Side-chain replacements in a minibinder against a Rho termination factor N-terminal domain-containing protein

The binder covers a surface made of an exposed strand, its flanking loops and a neighboring helical patch on the target, a Rho termination factor N-terminal domain-containing protein. This surface offers backbone hydrogen bonds and nonpolar side chains, with charged groups around them.

Target sequence: MIVKVLDIPIRYNHNTYRMGEVFDIEEGHLKDIENLVVPQISEESQEPEVFPLERIEEKTIDKMTVAELKEYAIQHDIDLGEATKKDDILAVIKGVESDE

Starting binder, 91 residues: SNYGMPRFIYRTRVSGFDVRIYKVGDRYLVTVYDKNGNLVLEILFSKPKVIYSFRYFKGGRRVPLPEYKMKFIDRLFDKIQKVVLEVAKNQ

Here is the predicted structure of the unmutated complex.
């Protein structure tokens, strides 16, 4: 079960997790710290991901797949909003990069 | 007591810190003091081998544990956990 630390740091299996960090915990252990964490909703997007041959180069976003572009946006803190199609995602990313 | 009042069990020194261990219900509370008697850590062991939470203090106030202290505190936690496990065998 994936949980997020609310405030007080937790040490679990020799790892320390701070406020805002997520970790996987066995349900039998959750009871003792349930007021210190919040369950993460792990509903992933139901849309299938397309993974062509990976070739990720800096500044070559026009050649990326939708999945690669989504990862690129996450890494660069770019909010894609509701964009799901490649052309829409590219437009968002290119717009943000122009402002830099 | 229904409030789970802390019951003193054991006191020792670990790496120069004064470490006091209490039982609170089915859990263990550990308080850690520096050489000047200032509270540095409060640790609540729910399952001493697996999971616990902690609060770090400086100047009498709870503050985030600085990143540069993490390695030292991790080693201190491991030593304290061993003591708590020994104490728990005798309870």
């Amino acid at each position: 079960m994936i949980v997020k630390v609310l405030d007080i740091p937790i040490r679990y299996n020799h790892n320390t997790y701070r406020m805002g960090e997520v970790f996987d915990i066995e349900e039998g252990h959750l009871k003792d710290i349930e007021n210190l964490v919040v369950p993460q909703i792990s509903e992933e997007s139901q849309e299938p991901e397309v993974f062509p041959l990976e070739r990720i180069e800096e500044k070559t976003i026009d050649k990326m797949t939708v999945a690669e572009l989504k990862e690129y946006a996450i890494q660069h803190d770019i909010d894609l909003g509701e964009a799901t199609k490649k052309d829409d995602i590219l437009a968002v990313i290119k717009g943000v990069e122009s402002d830099e | 007591s229904n409030y789970g009042m802390p019951r003193f069990i054991y006191r020792t020194r670990v790496s120069g810190f004064d470490v006091r261990i209490y039982k609170v219900g089915d859990r263990y509370l550990v308080t850690v003091y520096d050489k000047n008697g200032n509270l540095v850590l409060e640790i609540l062991f729910s399952k001493p081998k697996v999971i616990y939470s902690f609060r770090y203090f400086k100047g009498g106030r709870r503050v985030p544990l600085p990143e540069y202290k993490m390695k030292f505190i991790d080693r201190l936690f491991d030593k304290i956990q061993k003591v708590v496990l020994e104490v728990a065998k005798n309870q």

All structures and outcomes here come from a computational model, and none is measured in a laboratory.

At the start, V50, Y52 and F54 on the binder's fifth strand pair with the backbone of target N13, R11 and P9. Binder I51 rests against target I10, Y12 and I33. Acidic residues on the binder's helix form salt bridges with target R11 and R18, and binder loop residue R62 forms one with target D7. Each mutant is made from, and compared with, the best design so far, called the working design. All replacements are in the binder.

1. S53I ranks worse and is set aside. The serine, on the fifth strand, only grazes target I8, P9, I10 and L36, and with isoleucine the model cannot place the binder reliably. A branched side chain may need more room than the paired strands leave.

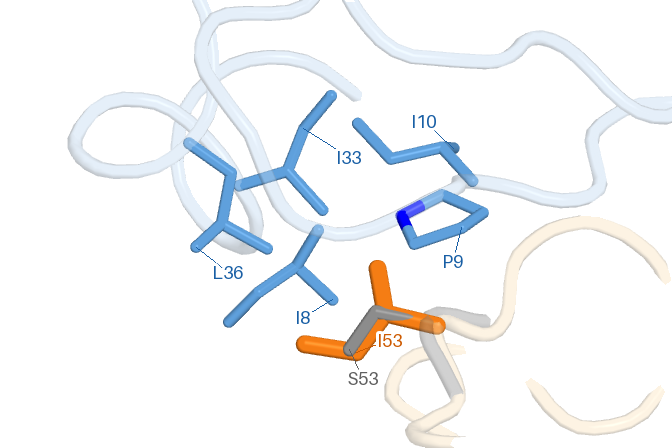
S53I laid onto the earlier pose near target I8, P9, I10, I33 and L36, with the old side chain gray, the new one orange and target residues blue. Throughout, dashed lines are the polar contacts of just the one model drawn; the discussion ignores those that don't recur across predictions.

2. S46Y is predicted to strengthen binding greatly and enters the working design. On the fourth strand, serine touches target D32, while tyrosine reaches I33 as well. The binder shifts, and its R27 loses a hydrogen bond to the target D32 backbone. Covering more of the helical patch with a ring plausibly outweighs that loss.

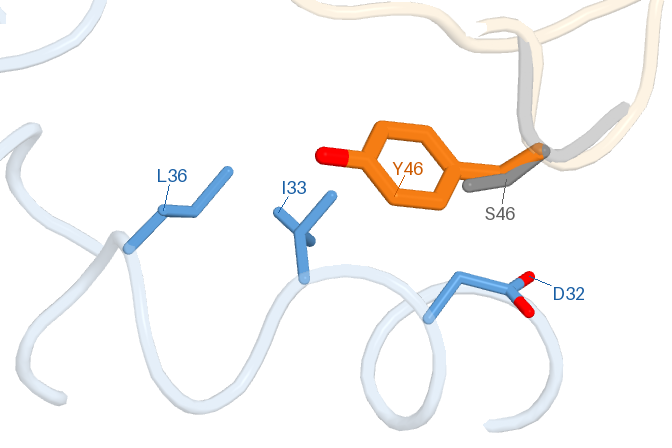
S46Y in the new pose, with target D32, I33 and L36.

3. With Y52N, the binder is less likely to bind, by the model. Asparagine keeps the strand pairing and some packing with target R11, but lacks tyrosine's additional hydrogen bond to it. The pose moves, and the backbone of binder L65 lets go of target R18. A broad ring probably supports the long arginine better than a short amide does.

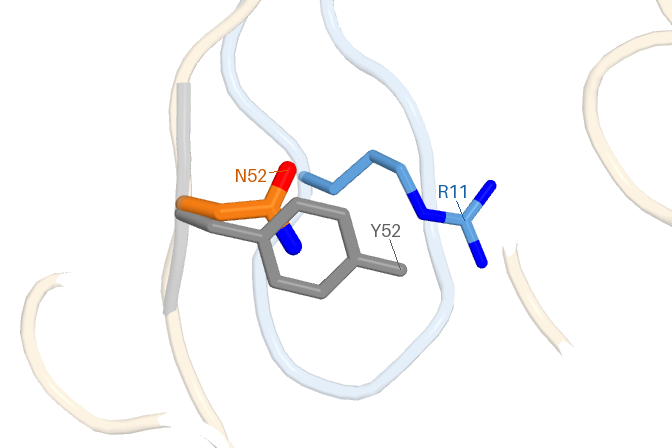
Y52N beside target R11.

4. D74Q ranks about the same, so aspartate stays. This helix position still lies against target R11, but in a shifted pose it trades its salt bridge there for a hydrogen bond to target T16. The two polar interactions may roughly offset each other.

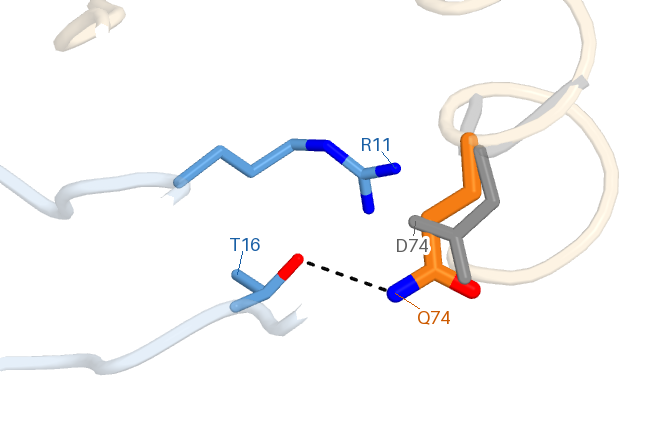
D74Q in the new pose, with target R11 and T16.

5. Q81H is predicted to be very harmful. Glutamine on the helix brushes target H14, whereas histidine finds no lasting partner. As the binder moves, its V50 leaves target Y12 and its K58 meets target Q75. These contacts do not readily explain so large a drop.

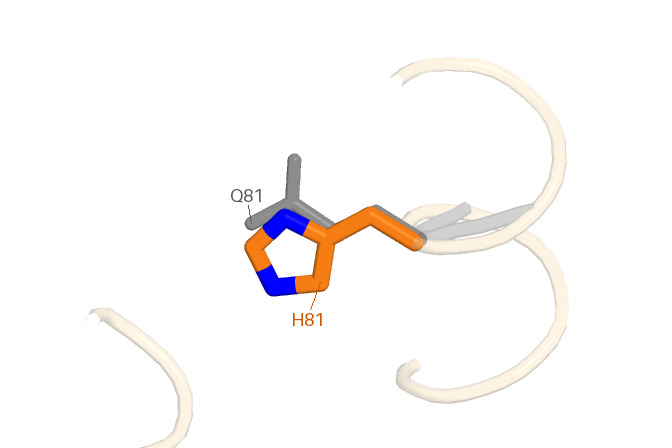
Q81H in the new pose, with no target residue near enough to draw.

6. F54W is predicted to be harmless but brings no gain, and is not kept. Either ring lies on target P9 and T16, with the backbone bond to P9 intact. The pose adjusts and binder D74 gains a hydrogen bond to target T16. This strand position seems to have room for a larger aromatic.

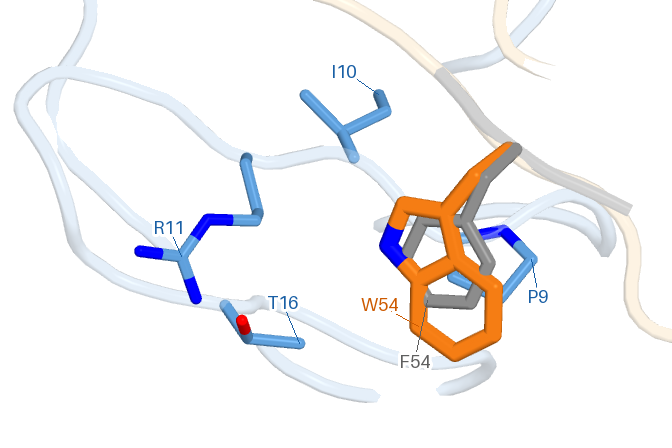
F54W in the new pose, with target P9, I10, R11 and T16.

7. V50I/R62L ranks far worse. On the strand, isoleucine retains valine's contacts and adds packing against target N13. In the loop, leucine gives up arginine's hold on target D7 and I8. The pose shifts, taking binder I51 from target I10 and I33 toward H29 and parting binder R55 from target I8. This mutant alone cannot show which replacement is responsible.

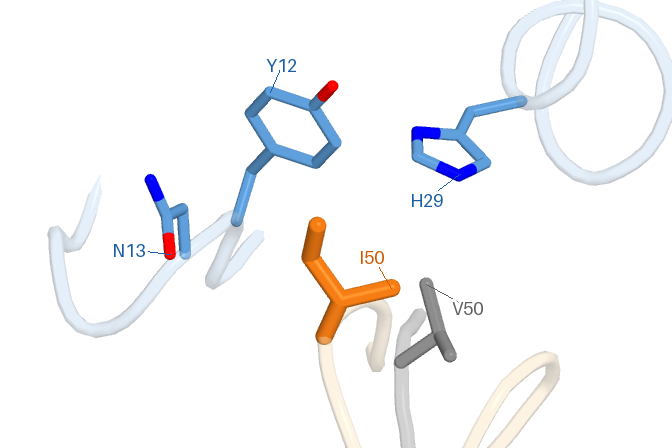
V50I with target Y12, N13 and H29.

8. I51R is predicted to destabilize the complex severely. Isoleucine nestles among target I10, Y12 and I33, while the arginine mutant has no dependable docking position. Burying a long, charged side chain among largely nonpolar groups is the likely cost.

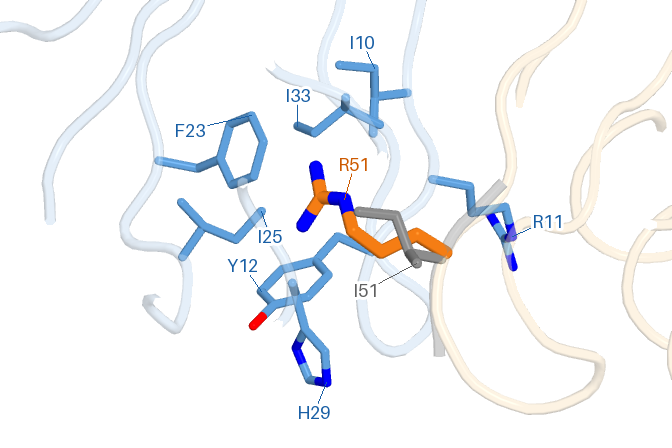
I51R laid onto the earlier pose, with target residues including I10, Y12 and I33.

9. R62L alone is predicted to weaken binding sharply. Arginine makes a salt bridge with target D7, hydrogen-bonds to its backbone and leans on target I8. Leucine sustains none of this, and the pose moves. Losing this loop's attachment could therefore be enough to account for mutant 7.

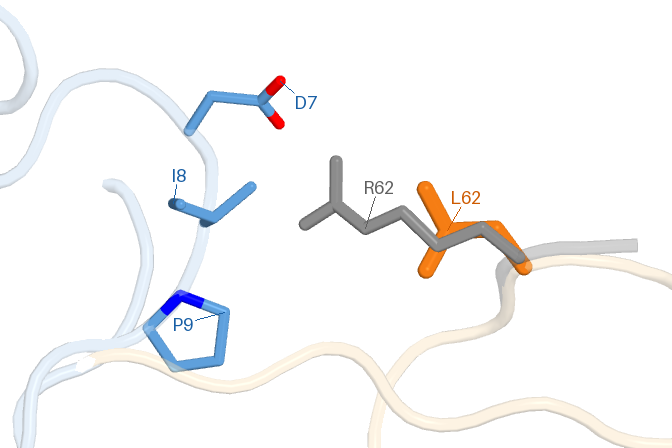
R62L with target D7, I8 and P9.

10. F77L ranks better and joins S46Y in the working design. Both side chains reach from the helix to target R11. In the altered pose, binder D74 gains a hydrogen bond to target T16, binder M70 leaves T16, and binder L65 loses its backbone bond to target R18. The smaller leucine may let the helix settle more comfortably, though the contacts give no clear reason.

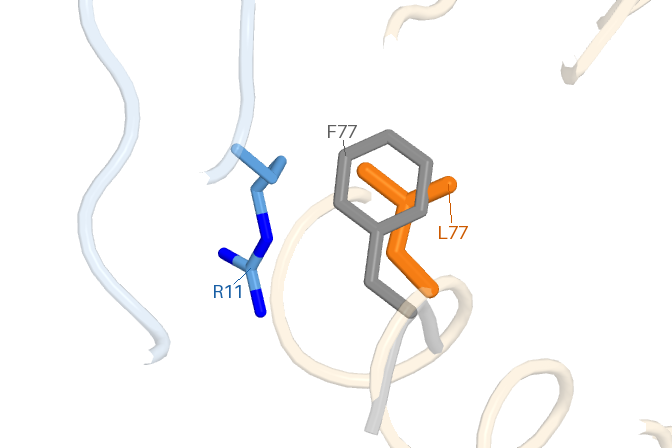
F77L beside target R11.

11. I51Y is predicted to be harmful. Tyrosine keeps target Y12 and I33, loses I10, and reaches H29 and D32, hydrogen-bonding to the latter. Binder R27 also gains a salt bridge with target D32. Added contacts need not mean a better fit: the ring may be too bulky to sit where isoleucine does.

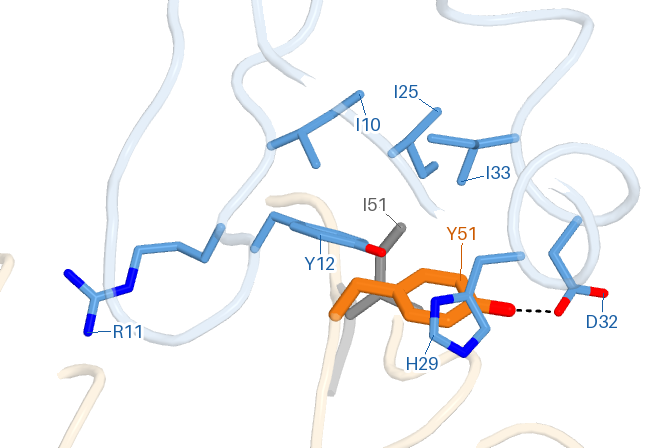
I51Y with target residues including I10, Y12, H29, D32 and I33.

12. M70I leaves the ranking essentially unchanged, and methionine stays. Both residues extend from the helix to lie against target R18, suggesting that either nonpolar shape can serve.

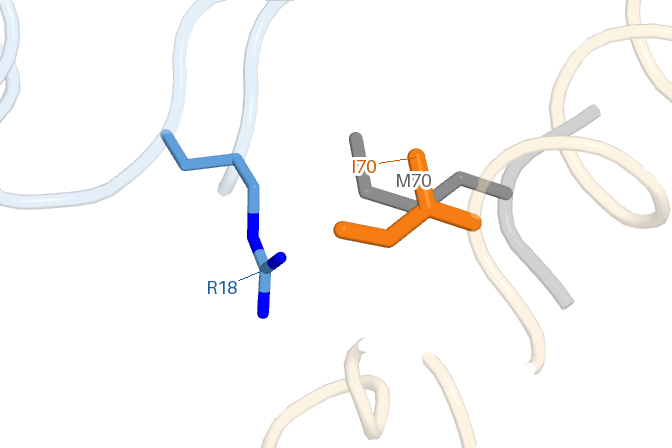
M70I beside target R18.

13. I51L/L65V is predicted to stabilize the complex, and both replacements are carried forward. Leucine at 51 keeps target Y12 and I33 and exchanges I10 for H29. Loop position 65 only skims target R18, before and after. Binder E67 gains a salt bridge with R18, while binder K47 and V50 lose their packing against target H29 and Y12, respectively. Neither replacement is tested alone, so the credit belongs to the pair.

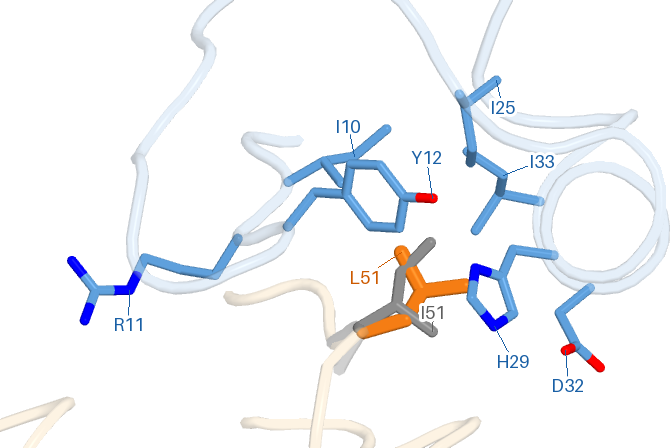
I51L in the new pose, with target residues including I10, Y12, H29 and I33.

14. L51G makes the design far less likely to bind, by the model, which no longer settles on a trustworthy arrangement. Glycine has no side chain to fill the space among target Y12, H29 and I33, and its flexibility may also loosen the pairing strand.

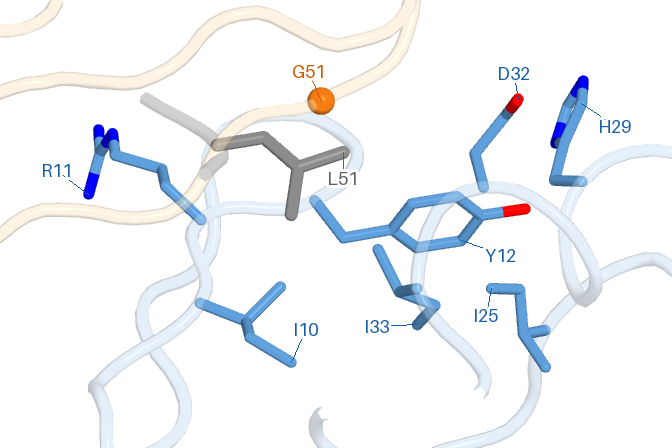
L51G with target residues including Y12, H29 and I33.

15. R62F/M70N ranks level with the working design and is not adopted. Phenylalanine gives up arginine's bonds to target D7 but lies against I8 and P9. Asparagine swaps methionine's packing against target T16 and R18 for a hydrogen bond to R18. The pose shifts, and binder E67 loses its salt bridge. A ring at 62 may hold the loop to the target where leucine does not, although the second replacement clouds that reading.

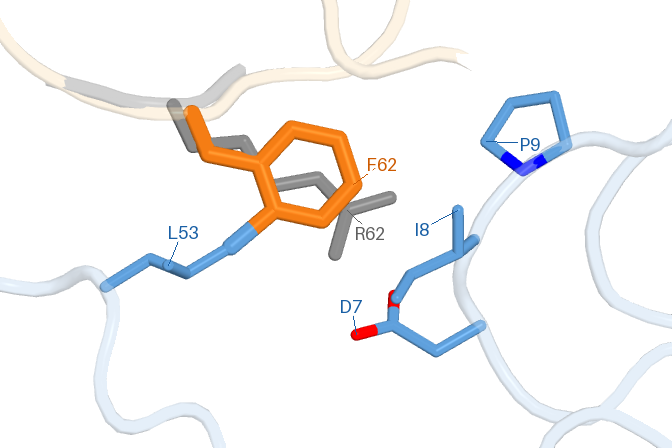
R62F in the new pose, with target D7, I8, P9 and L53.

16. K47N is predicted to be neutral, so lysine remains. This fourth-strand residue loses its salt bridge with target D32, leaving only a glancing contact with target H29. That charge pair apparently contributes little, as is common where water competes for the charges.

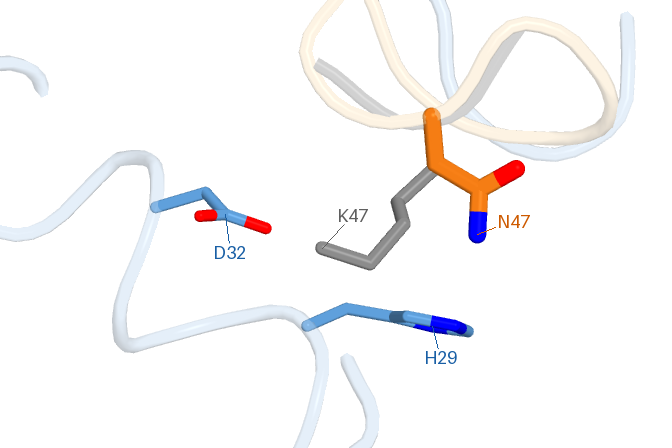
K47N with target H29 and D32.

17. Y52F makes little difference to predicted binding, and tyrosine is retained. Phenylalanine preserves the backbone pairing and packing with target R11, losing only the hydroxyl's hydrogen bond. Read alongside Y52N, this suggests that the ring matters more than the hydroxyl.

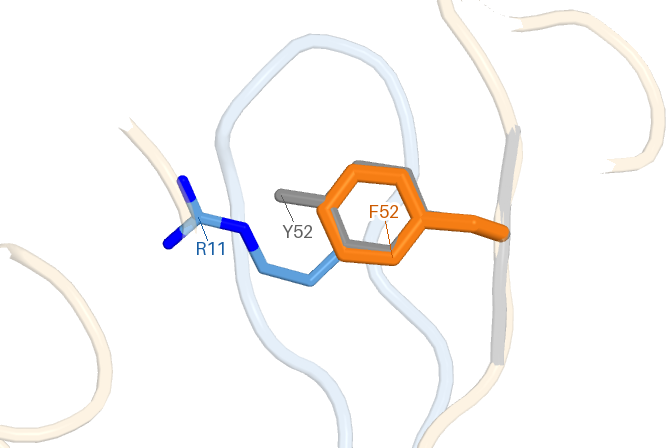
Y52F in the new pose, beside target R11.

18. L51F is predicted to weaken binding. Phenylalanine keeps leucine's partners and adds target D32. The binder shifts, so that its R27, K47 and V50 gain contacts with target D32, H29 and Y12, respectively. As with tyrosine, a rigid ring seems to fit this site less well than an aliphatic chain.

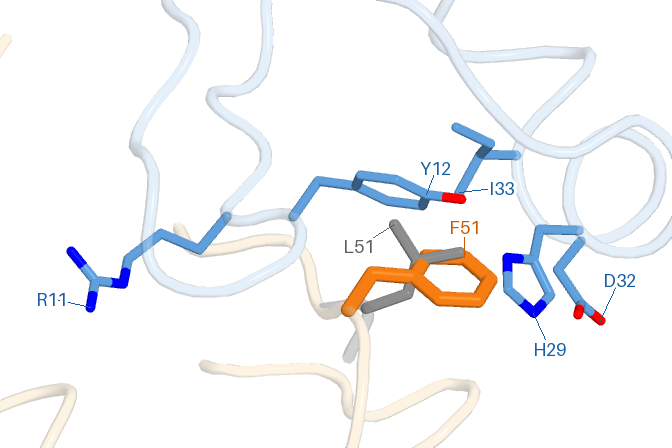
L51F in the new pose, with target R11, Y12, H29, D32 and I33.

19. N2P ranks about the same and is left out. Neither residue makes lasting contact with the target from this loop near the binder's N terminus, which probably explains the indifference.

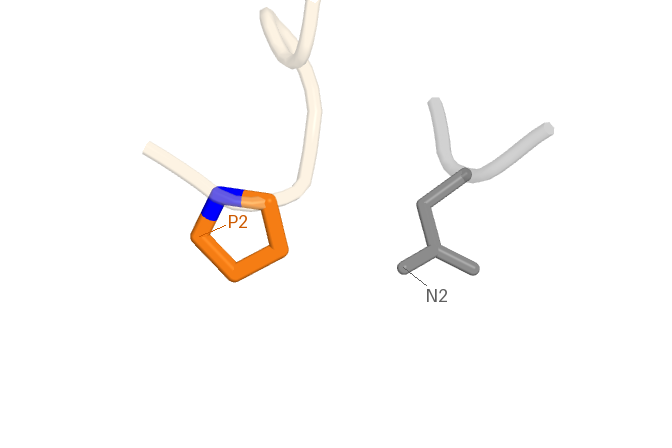
N2P in the new pose, with no target residue close enough to show.

The best design overall is mutant 13, which carries S46Y/I51L/L65V/F77L. It ranks far better than the start, and the model is confident in its interface.

Final binder: SNYGMPRFIYRTRVSGFDVRIYKVGDRYLVTVYDKNGNLVLEILFYKPKVLYSFRYFKGGRRVPVPEYKMKFIDRLLDKIQKVVLEVAKNQ

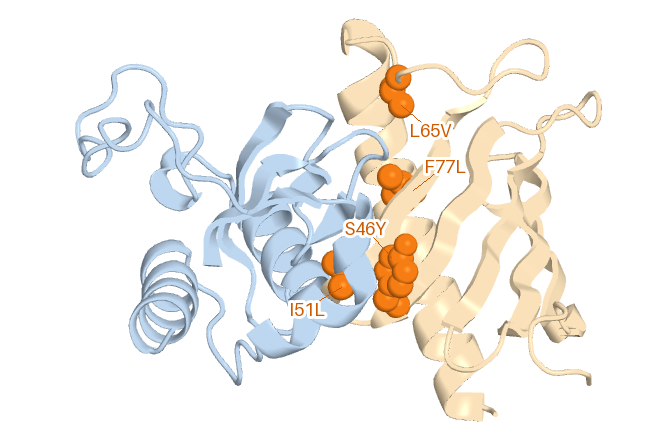
The final complex, with the target pale blue, the binder pale orange and the side chains that differ from the start as orange spheres.

Against this target, the predictions favor a binder strand that pairs with target P9, R11 and N13 through positions 54, 52 and 50. Along it, they prefer a medium aliphatic side chain at 51, leucine or isoleucine, facing target Y12 and I33. Aromatic rings suit 52 and 54, and the small serine does better than isoleucine at 53.

Around that strand, the model favors tyrosine at binder position 46 over the helical patch and leucine at 77 against target R11. It also prefers a residue at 62 that stays in touch with the target loop around I8, arginine or possibly phenylalanine. Binder E67, D74 and D78 complement the target's arginines, although the charge at 74 appears dispensable, and positions 47 and 70 tolerate the replacements tried. Glutamine is preferred at 81, where it hydrogen-bonds to target H14 in the final complex.

The predictions argue most strongly against arginine or glycine at 51, leucine at 62 and histidine at 81. They also disfavor aromatic rings at 51, asparagine at 52 and isoleucine at 53.